Substitutions in a minibinder against a threonine transporter

The target is a threonine transporter from Gammaproteobacteria.

Target sequence: MSERPIFNSALEAGVRAVSFLNTFFPKNLDFEQLIKVDYILVNSSDFGGPQSLHPQTPNRIGELNSRRKTVRSGVDLMKRFGLIDLKLTDTGVYYFASEEAEPFLELMKANYSLEIKDRSKWLAKEVNNYGFERLDRELNNR

Starting binder sequence: DLKYFQKIAEDKGMNKKEQKKYLKKIFNGAKKDAKYMKDELLKTVPYEKLSSSGKDFVKGFANIIKETKKLIKKL

All structures and binding outcomes described here are computed predictions, and none has been measured.

The first mutant carries Gly60Asp in the binder's third helix, and it far outperforms the starting design in silico. Glycine only grazes target Leu107, Met108 and Ala110. Aspartate rests against target Met108 and Ala110, and forms hydrogen bonds to Ser113 and the backbone of Lys109 and Ala110. A carboxylate is a good acceptor for backbone amides and hydroxyls, so it probably anchors the helix to this target loop. This becomes the best design so far.

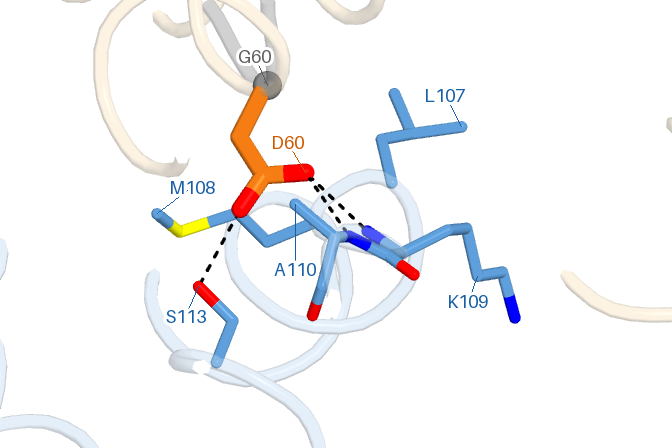
Gly60Asp, with the old residue in gray, the new side chain in orange and target Leu107, Met108, Lys109, Ala110 and Ser113 in blue. Throughout, dashed lines are the polar contacts of just the one model drawn; the text counts only contacts that most of the models share.

Lys25Arg, in the second helix, ranks about level with the best design so far. The lysine has no steady partner, whereas arginine forms salt bridges with target Glu99 and Glu100. Surface charge pairs compete with water, which may explain why these add so little. Lysine stays.

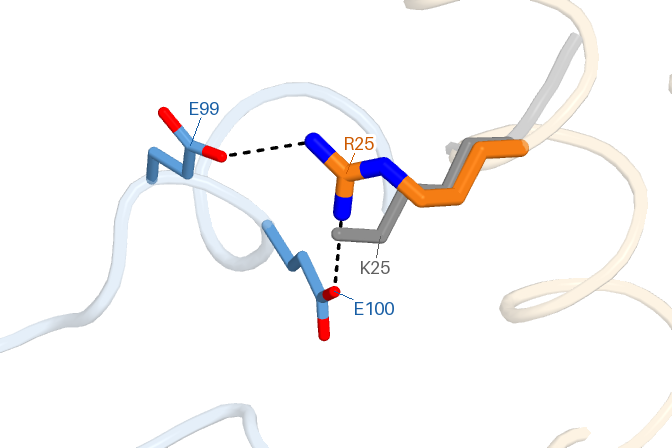
Lys25Arg beside target Glu99 and Glu100.

With Tyr22Phe, also in the second helix, the modelled interface neither improves nor deteriorates. Either ring lies against target Glu99, suggesting that the hydroxyl contributes little here. The substitution is not kept.

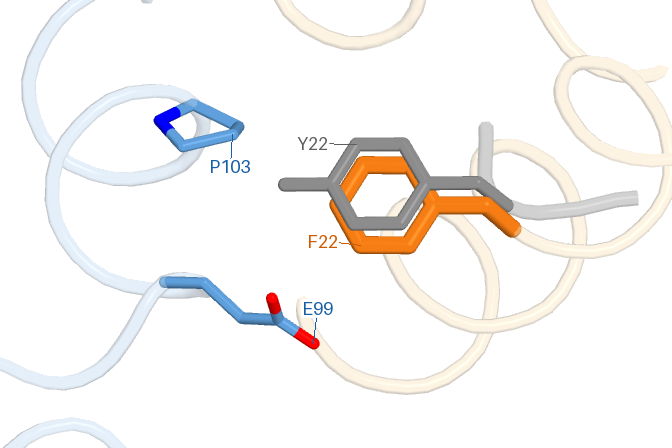
Tyr22Phe with target Glu99 and Pro103.

Farther along that helix, Asp33Asn leaves the ranking much as it was. The aspartate touches target Phe81 and sits near the like charge of Glu100. Neutral asparagine keeps the ring contact, removes that pairing of charges and hydrogen bonds to the Phe81 backbone. These favorable-looking contacts do not explain the flat result, and the mutant is set aside.

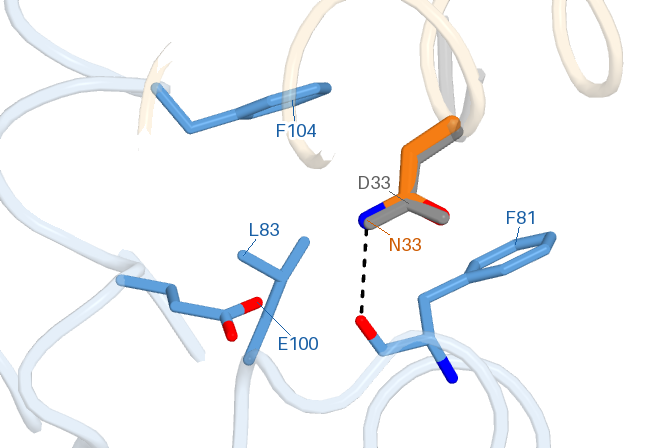
Asp33Asn among target Phe81, Leu83, Glu100 and Phe104.

Ile26Val, in the second helix, performs on a par with the best design so far in silico. Valine is a carbon smaller but still reaches target Glu100 and Pro103, so either branched side chain seems adequate. Isoleucine is retained.

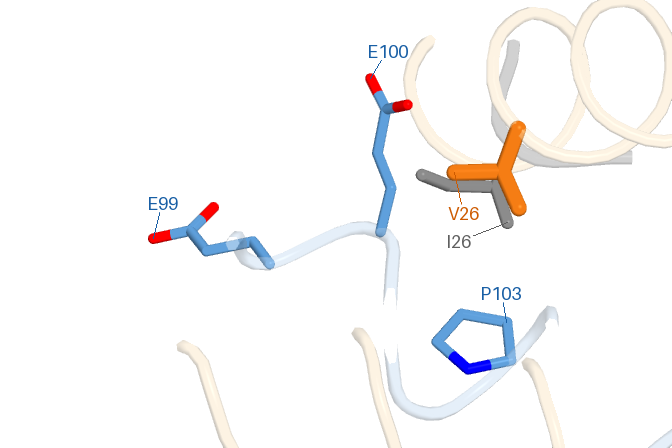
Ile26Val near target Glu99, Glu100 and Pro103.

The next mutant combines Gly29Ala and Asp33Asn in the second helix with Gly54Asp in the third, and it ranks higher than the best design so far. The binder shifts on the target. Its Ala29 meets target Leu83 and Phe104, where glycine had no steady contact, and its Asn33 stays against target Phe81. At binder position 54, a backbone hydrogen bond to target Glu12 gives way to contact and a hydrogen bond with Asn8, although the new aspartate lies near Glu12's negative charge.

Filling a small hydrophobic gap could help, as could replacing flexible glycines within helices. Asp33Asn made little difference alone, but no single substitution can be credited. All three are carried forward in the new best design so far.

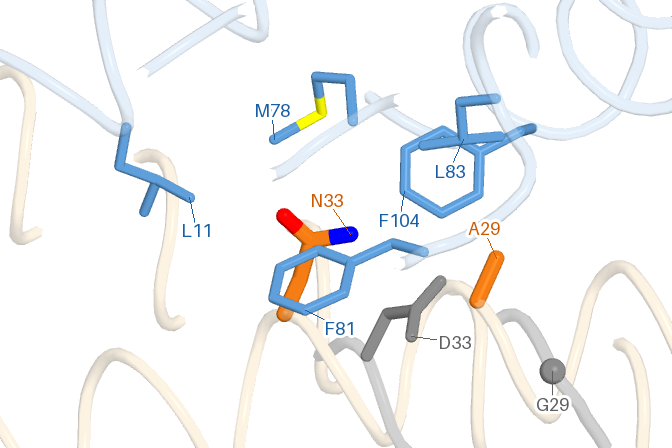
Asp33Asn and Gly29Ala with target Leu11, Met78, Phe81, Leu83 and Phe104, the old binder overlaid on the new pose.

Glu40Val, in the second helix, ranks about the same as this new reference. Glutamate leans on target Phe7, while valine finds no lasting partner, so that contact appears dispensable. Glutamate stays.

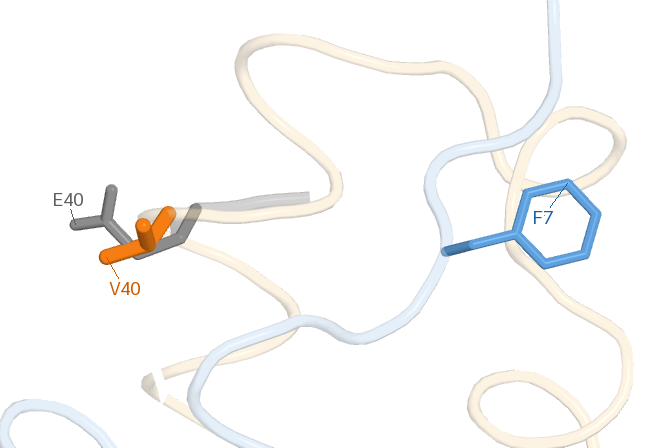
Glu40Val beside target Phe7.

Ile26Val is now tried in the shifted binder, and the modelled interface holds steady. Isoleucine here touches target Glu100, Pro103 and Phe104, and valine gives up Phe104. In the first helix, binder Phe5 gains contacts as Asp1 and Ile8 lose theirs, perhaps an even exchange. The substitution is not adopted.

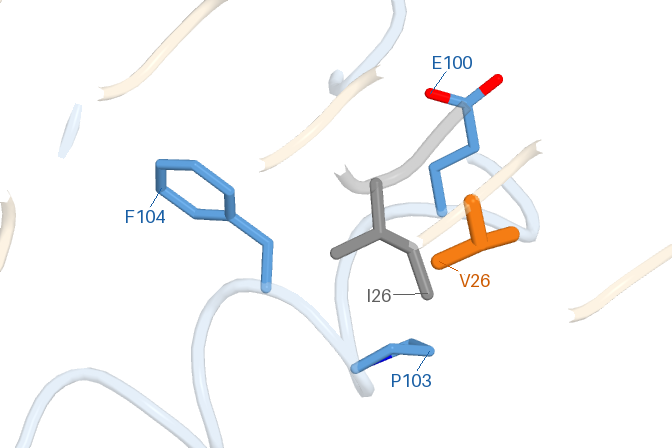
Ile26Val with target Glu100, Pro103 and Phe104.

Lys21Ala and Tyr22Phe in the second helix come together with Asp60Ser in the third, and the modelled interface deteriorates sharply. Binder position 21 has no steady contact before or after. Binder Phe22 only brushes target Glu99, whereas tyrosine bonded to that residue's backbone and also touched Glu100 and Pro103. Binder Ser60 touches target Phe104 but loses the hydrogen bonds to Lys109, Ala110 and Ser113, and the pose shifts. Losing the aspartate is the likeliest cause, given its earlier effect, though this mutant does not isolate it. None of the three is kept.

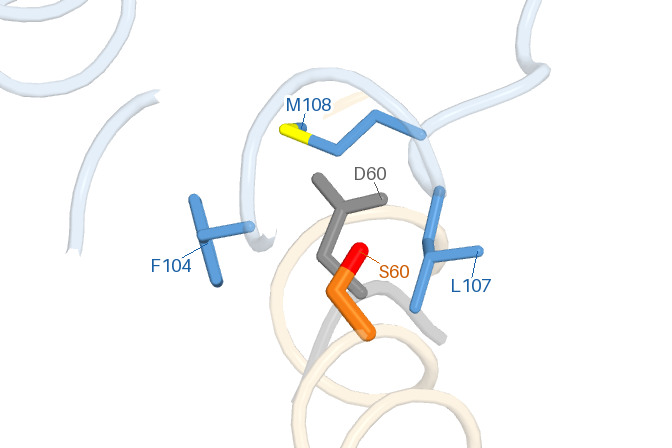
Asp60Ser with target Phe104, Leu107 and Met108, the old binder overlaid on the new pose.

A mutant with Asp1Met at the amino terminus and Asn28Lys and Ala29Val in the second helix underperforms the best design so far in silico. Methionine keeps the aspartate's contact with target Leu107 and adds Pro103, while binder position 28 has no steady partner in either form. Valine loses the alanine's contacts with target Leu83 and Phe104. Its branched side chain may fit poorly there, but the three effects cannot be separated. The mutant is dropped.

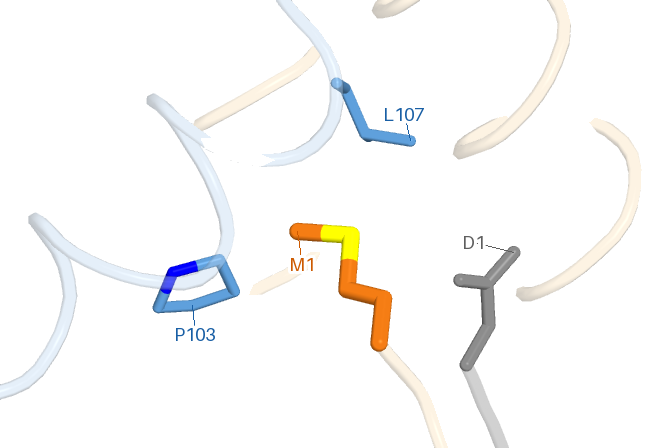
Asp1Met with target Pro103 and Leu107, the old binder overlaid on the new pose.

Tyr4Leu, in the first helix, makes no appreciable difference to the ranking. Tyrosine hydrogen bonds to target Glu102 and rests on Glu106. Leucine touches both without the bond, which suggests that it is not essential. Tyrosine remains.

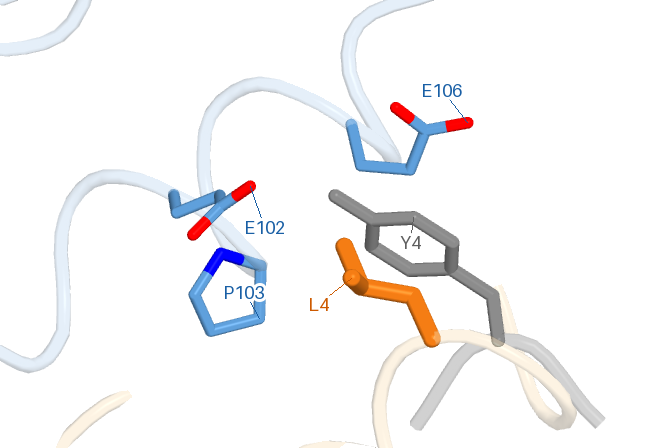
Tyr4Leu near target Glu102, Pro103 and Glu106.

Tyr22Phe returns as a single substitution and ranks alongside the best design so far. Removing the hydroxyl costs the hydrogen bond to the backbone of target Glu99, but the ring still covers Glu99, Glu100 and Pro103. This supports the inference that Asp60Ser drove the large drop when the two appeared with Lys21Ala. Tyrosine is again retained.

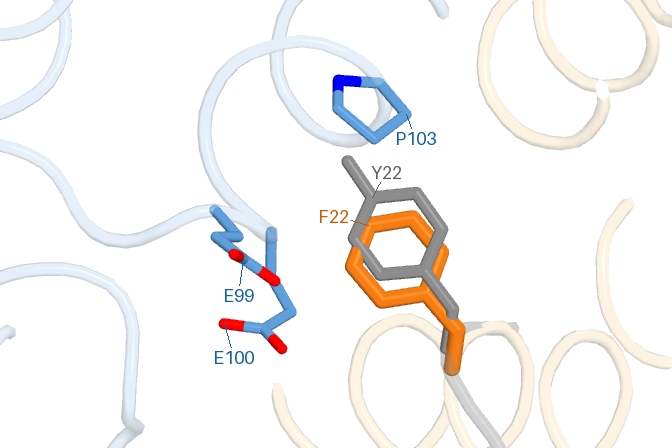
Tyr22Phe beside target Glu99, Glu100 and Pro103.

In the third helix, Ile64Val gives an essentially unchanged result in silico. Both side chains contact target Phe104 and Leu107, so this hydrophobic patch apparently accepts the smaller one. The best design so far keeps isoleucine.

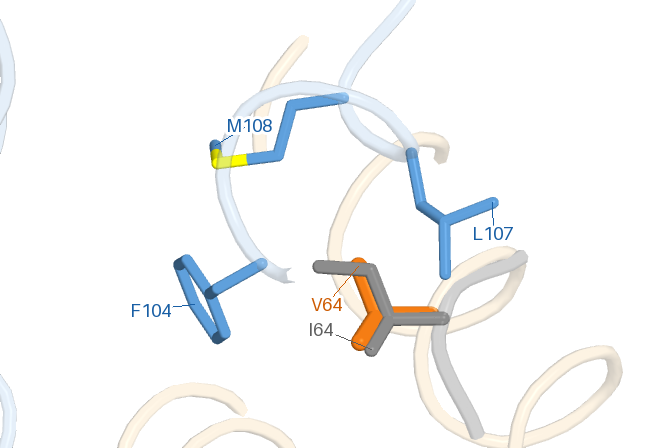
Ile64Val with target Phe104, Leu107 and Met108.

Ser53Gly, early in the third helix, ranks neither higher nor lower. Serine hydrogen bonds to target Glu12 and lies against Tyr112, while glycine only skims Tyr112. Binder Ser51 now bonds to target Glu12, and binder Asp54 to target Ser9, so neighbors may make up the loss. Serine stays.

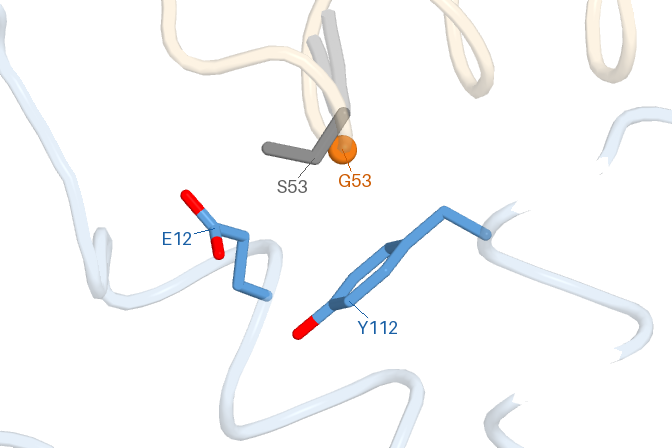
Ser53Gly near target Glu12 and Tyr112.

Lys12Ala in the first helix, joined by Ala30Ile and Glu40Lys in the second, roughly matches the best design so far in silico. Binder position 12 loses a salt bridge with target Glu99. Binder Ile30 settles against target Pro103 and Phe104, where alanine scarcely reached Phe104, and binder Lys40 touches target Phe7 as glutamate did. Gains and losses may cancel, or each may be small. None is carried forward.

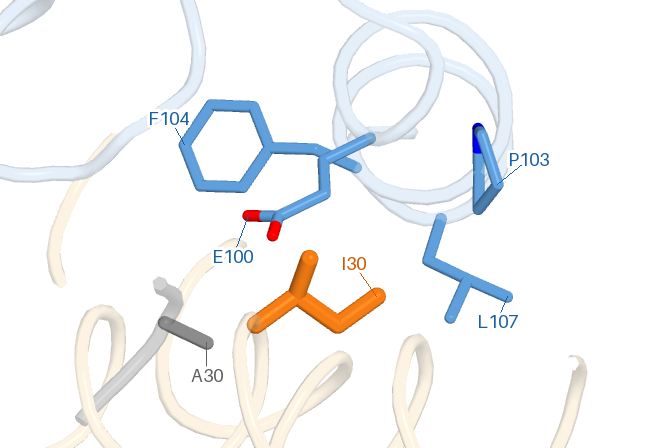
Ala30Ile among target Glu100, Pro103, Phe104 and Leu107.

Combining Tyr4Leu, Asn33Ala and Ile64Val, one in each helix, leaves the ranking about where it was. The leucine and valine make the same contacts as they did singly, and alanine touches target Phe81 as asparagine did. Binder position 33 therefore seems not to need an amide. The best design so far is unchanged.

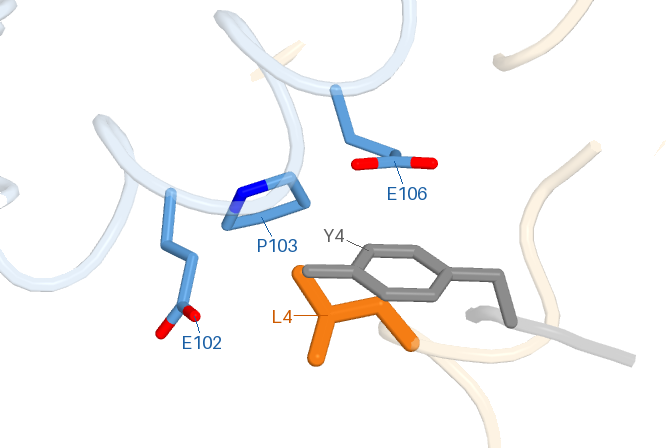
Tyr4Leu with target Glu102, Pro103 and Glu106.

Asp60Val, in the third helix, ranks far lower than the best design so far. Valine meets target Phe104, Leu107 and Met108, but its side chain cannot replace the hydrogen bonds to Ser113 and the backbone of Lys109 and Ala110. The pose shifts, and binder Tyr4 and Tyr22 lose their hydrogen bonds too. This mutant isolates position 60, and suggests that hydrophobic contact is a poor replacement for the polar anchor. Aspartate stays.

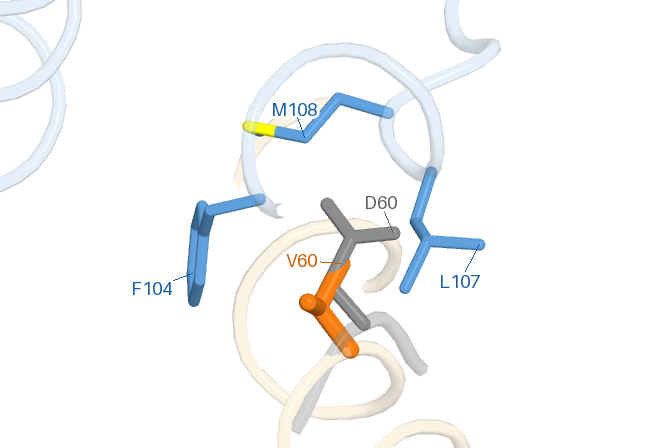
Asp60Val with target Phe104, Leu107 and Met108, the old binder overlaid on the new pose.

With Ile8Leu in the first helix and Tyr22Phe and Ile26Val in the second, the modelled interface fares about as well as before. Binder position 8 moves from target Pro103 to Glu102. The phenylalanine keeps only target Glu99, without the hydrogen bond, and the valine keeps only Pro103. Binder Phe5 gains target Pro103, Glu106 and Leu107, possibly in compensation. The substitutions are not kept.

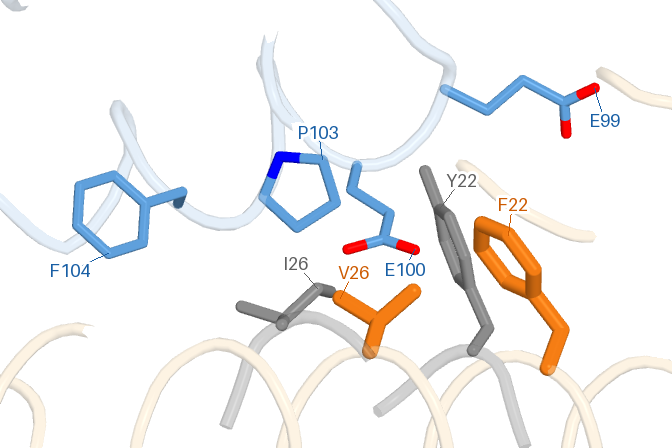
Tyr22Phe and Ile26Val with target Glu99, Glu100, Pro103 and Phe104.

The best design overall carries Gly29Ala, Asp33Asn, Gly54Asp and Gly60Asp. It ranks far higher than the starting design, and its interface is predicted with confidence.

Final binder sequence: DLKYFQKIAEDKGMNKKEQKKYLKKIFNAAKKNAKYMKDELLKTVPYEKLSSSDKDFVKDFANIIKETKKLIKKL

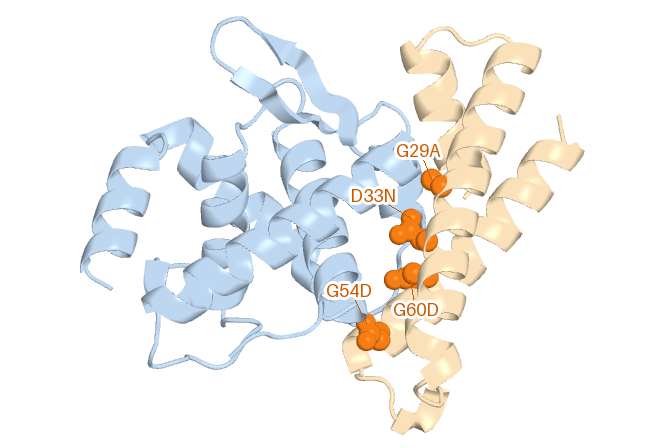
The whole final complex, with the target in pale blue, the binder in pale orange and the side chains that differ from the start as orange spheres.

Against this target, the predictions most clearly favor aspartate at binder position 60, where it can hydrogen bond to target Ser113 and the loop backbone at Lys109 and Ala110. They also favor Ala29, Asn33 and Asp54 as a set in the binder, with the small alanine against target Leu83 and Phe104 and the aspartate bonded to target Asn8.

Much of the remaining modelled interface is hydrophobic. Binder Phe57 and Phe61 together cover target Leu11, Val15, Phe104, Met108, Tyr112 and Ile116, and binder Tyr36 meets target Leu11, Leu77 and Phe81. Binder Asp56 and Asn63 add hydrogen bonds to the target backbone. These positions are never varied, so their value is inferred from contacts alone. Elsewhere the binder has latitude: isoleucine or valine at 26 and 64, tyrosine or phenylalanine at 22, and tyrosine or leucine at 4. Extra salt bridges to target Glu99 and Glu100 bring no clear predicted gain.

The predictions argue against glycine or valine at binder position 60. Serine there and valine at position 29 also look worth avoiding, although each appears only alongside other substitutions.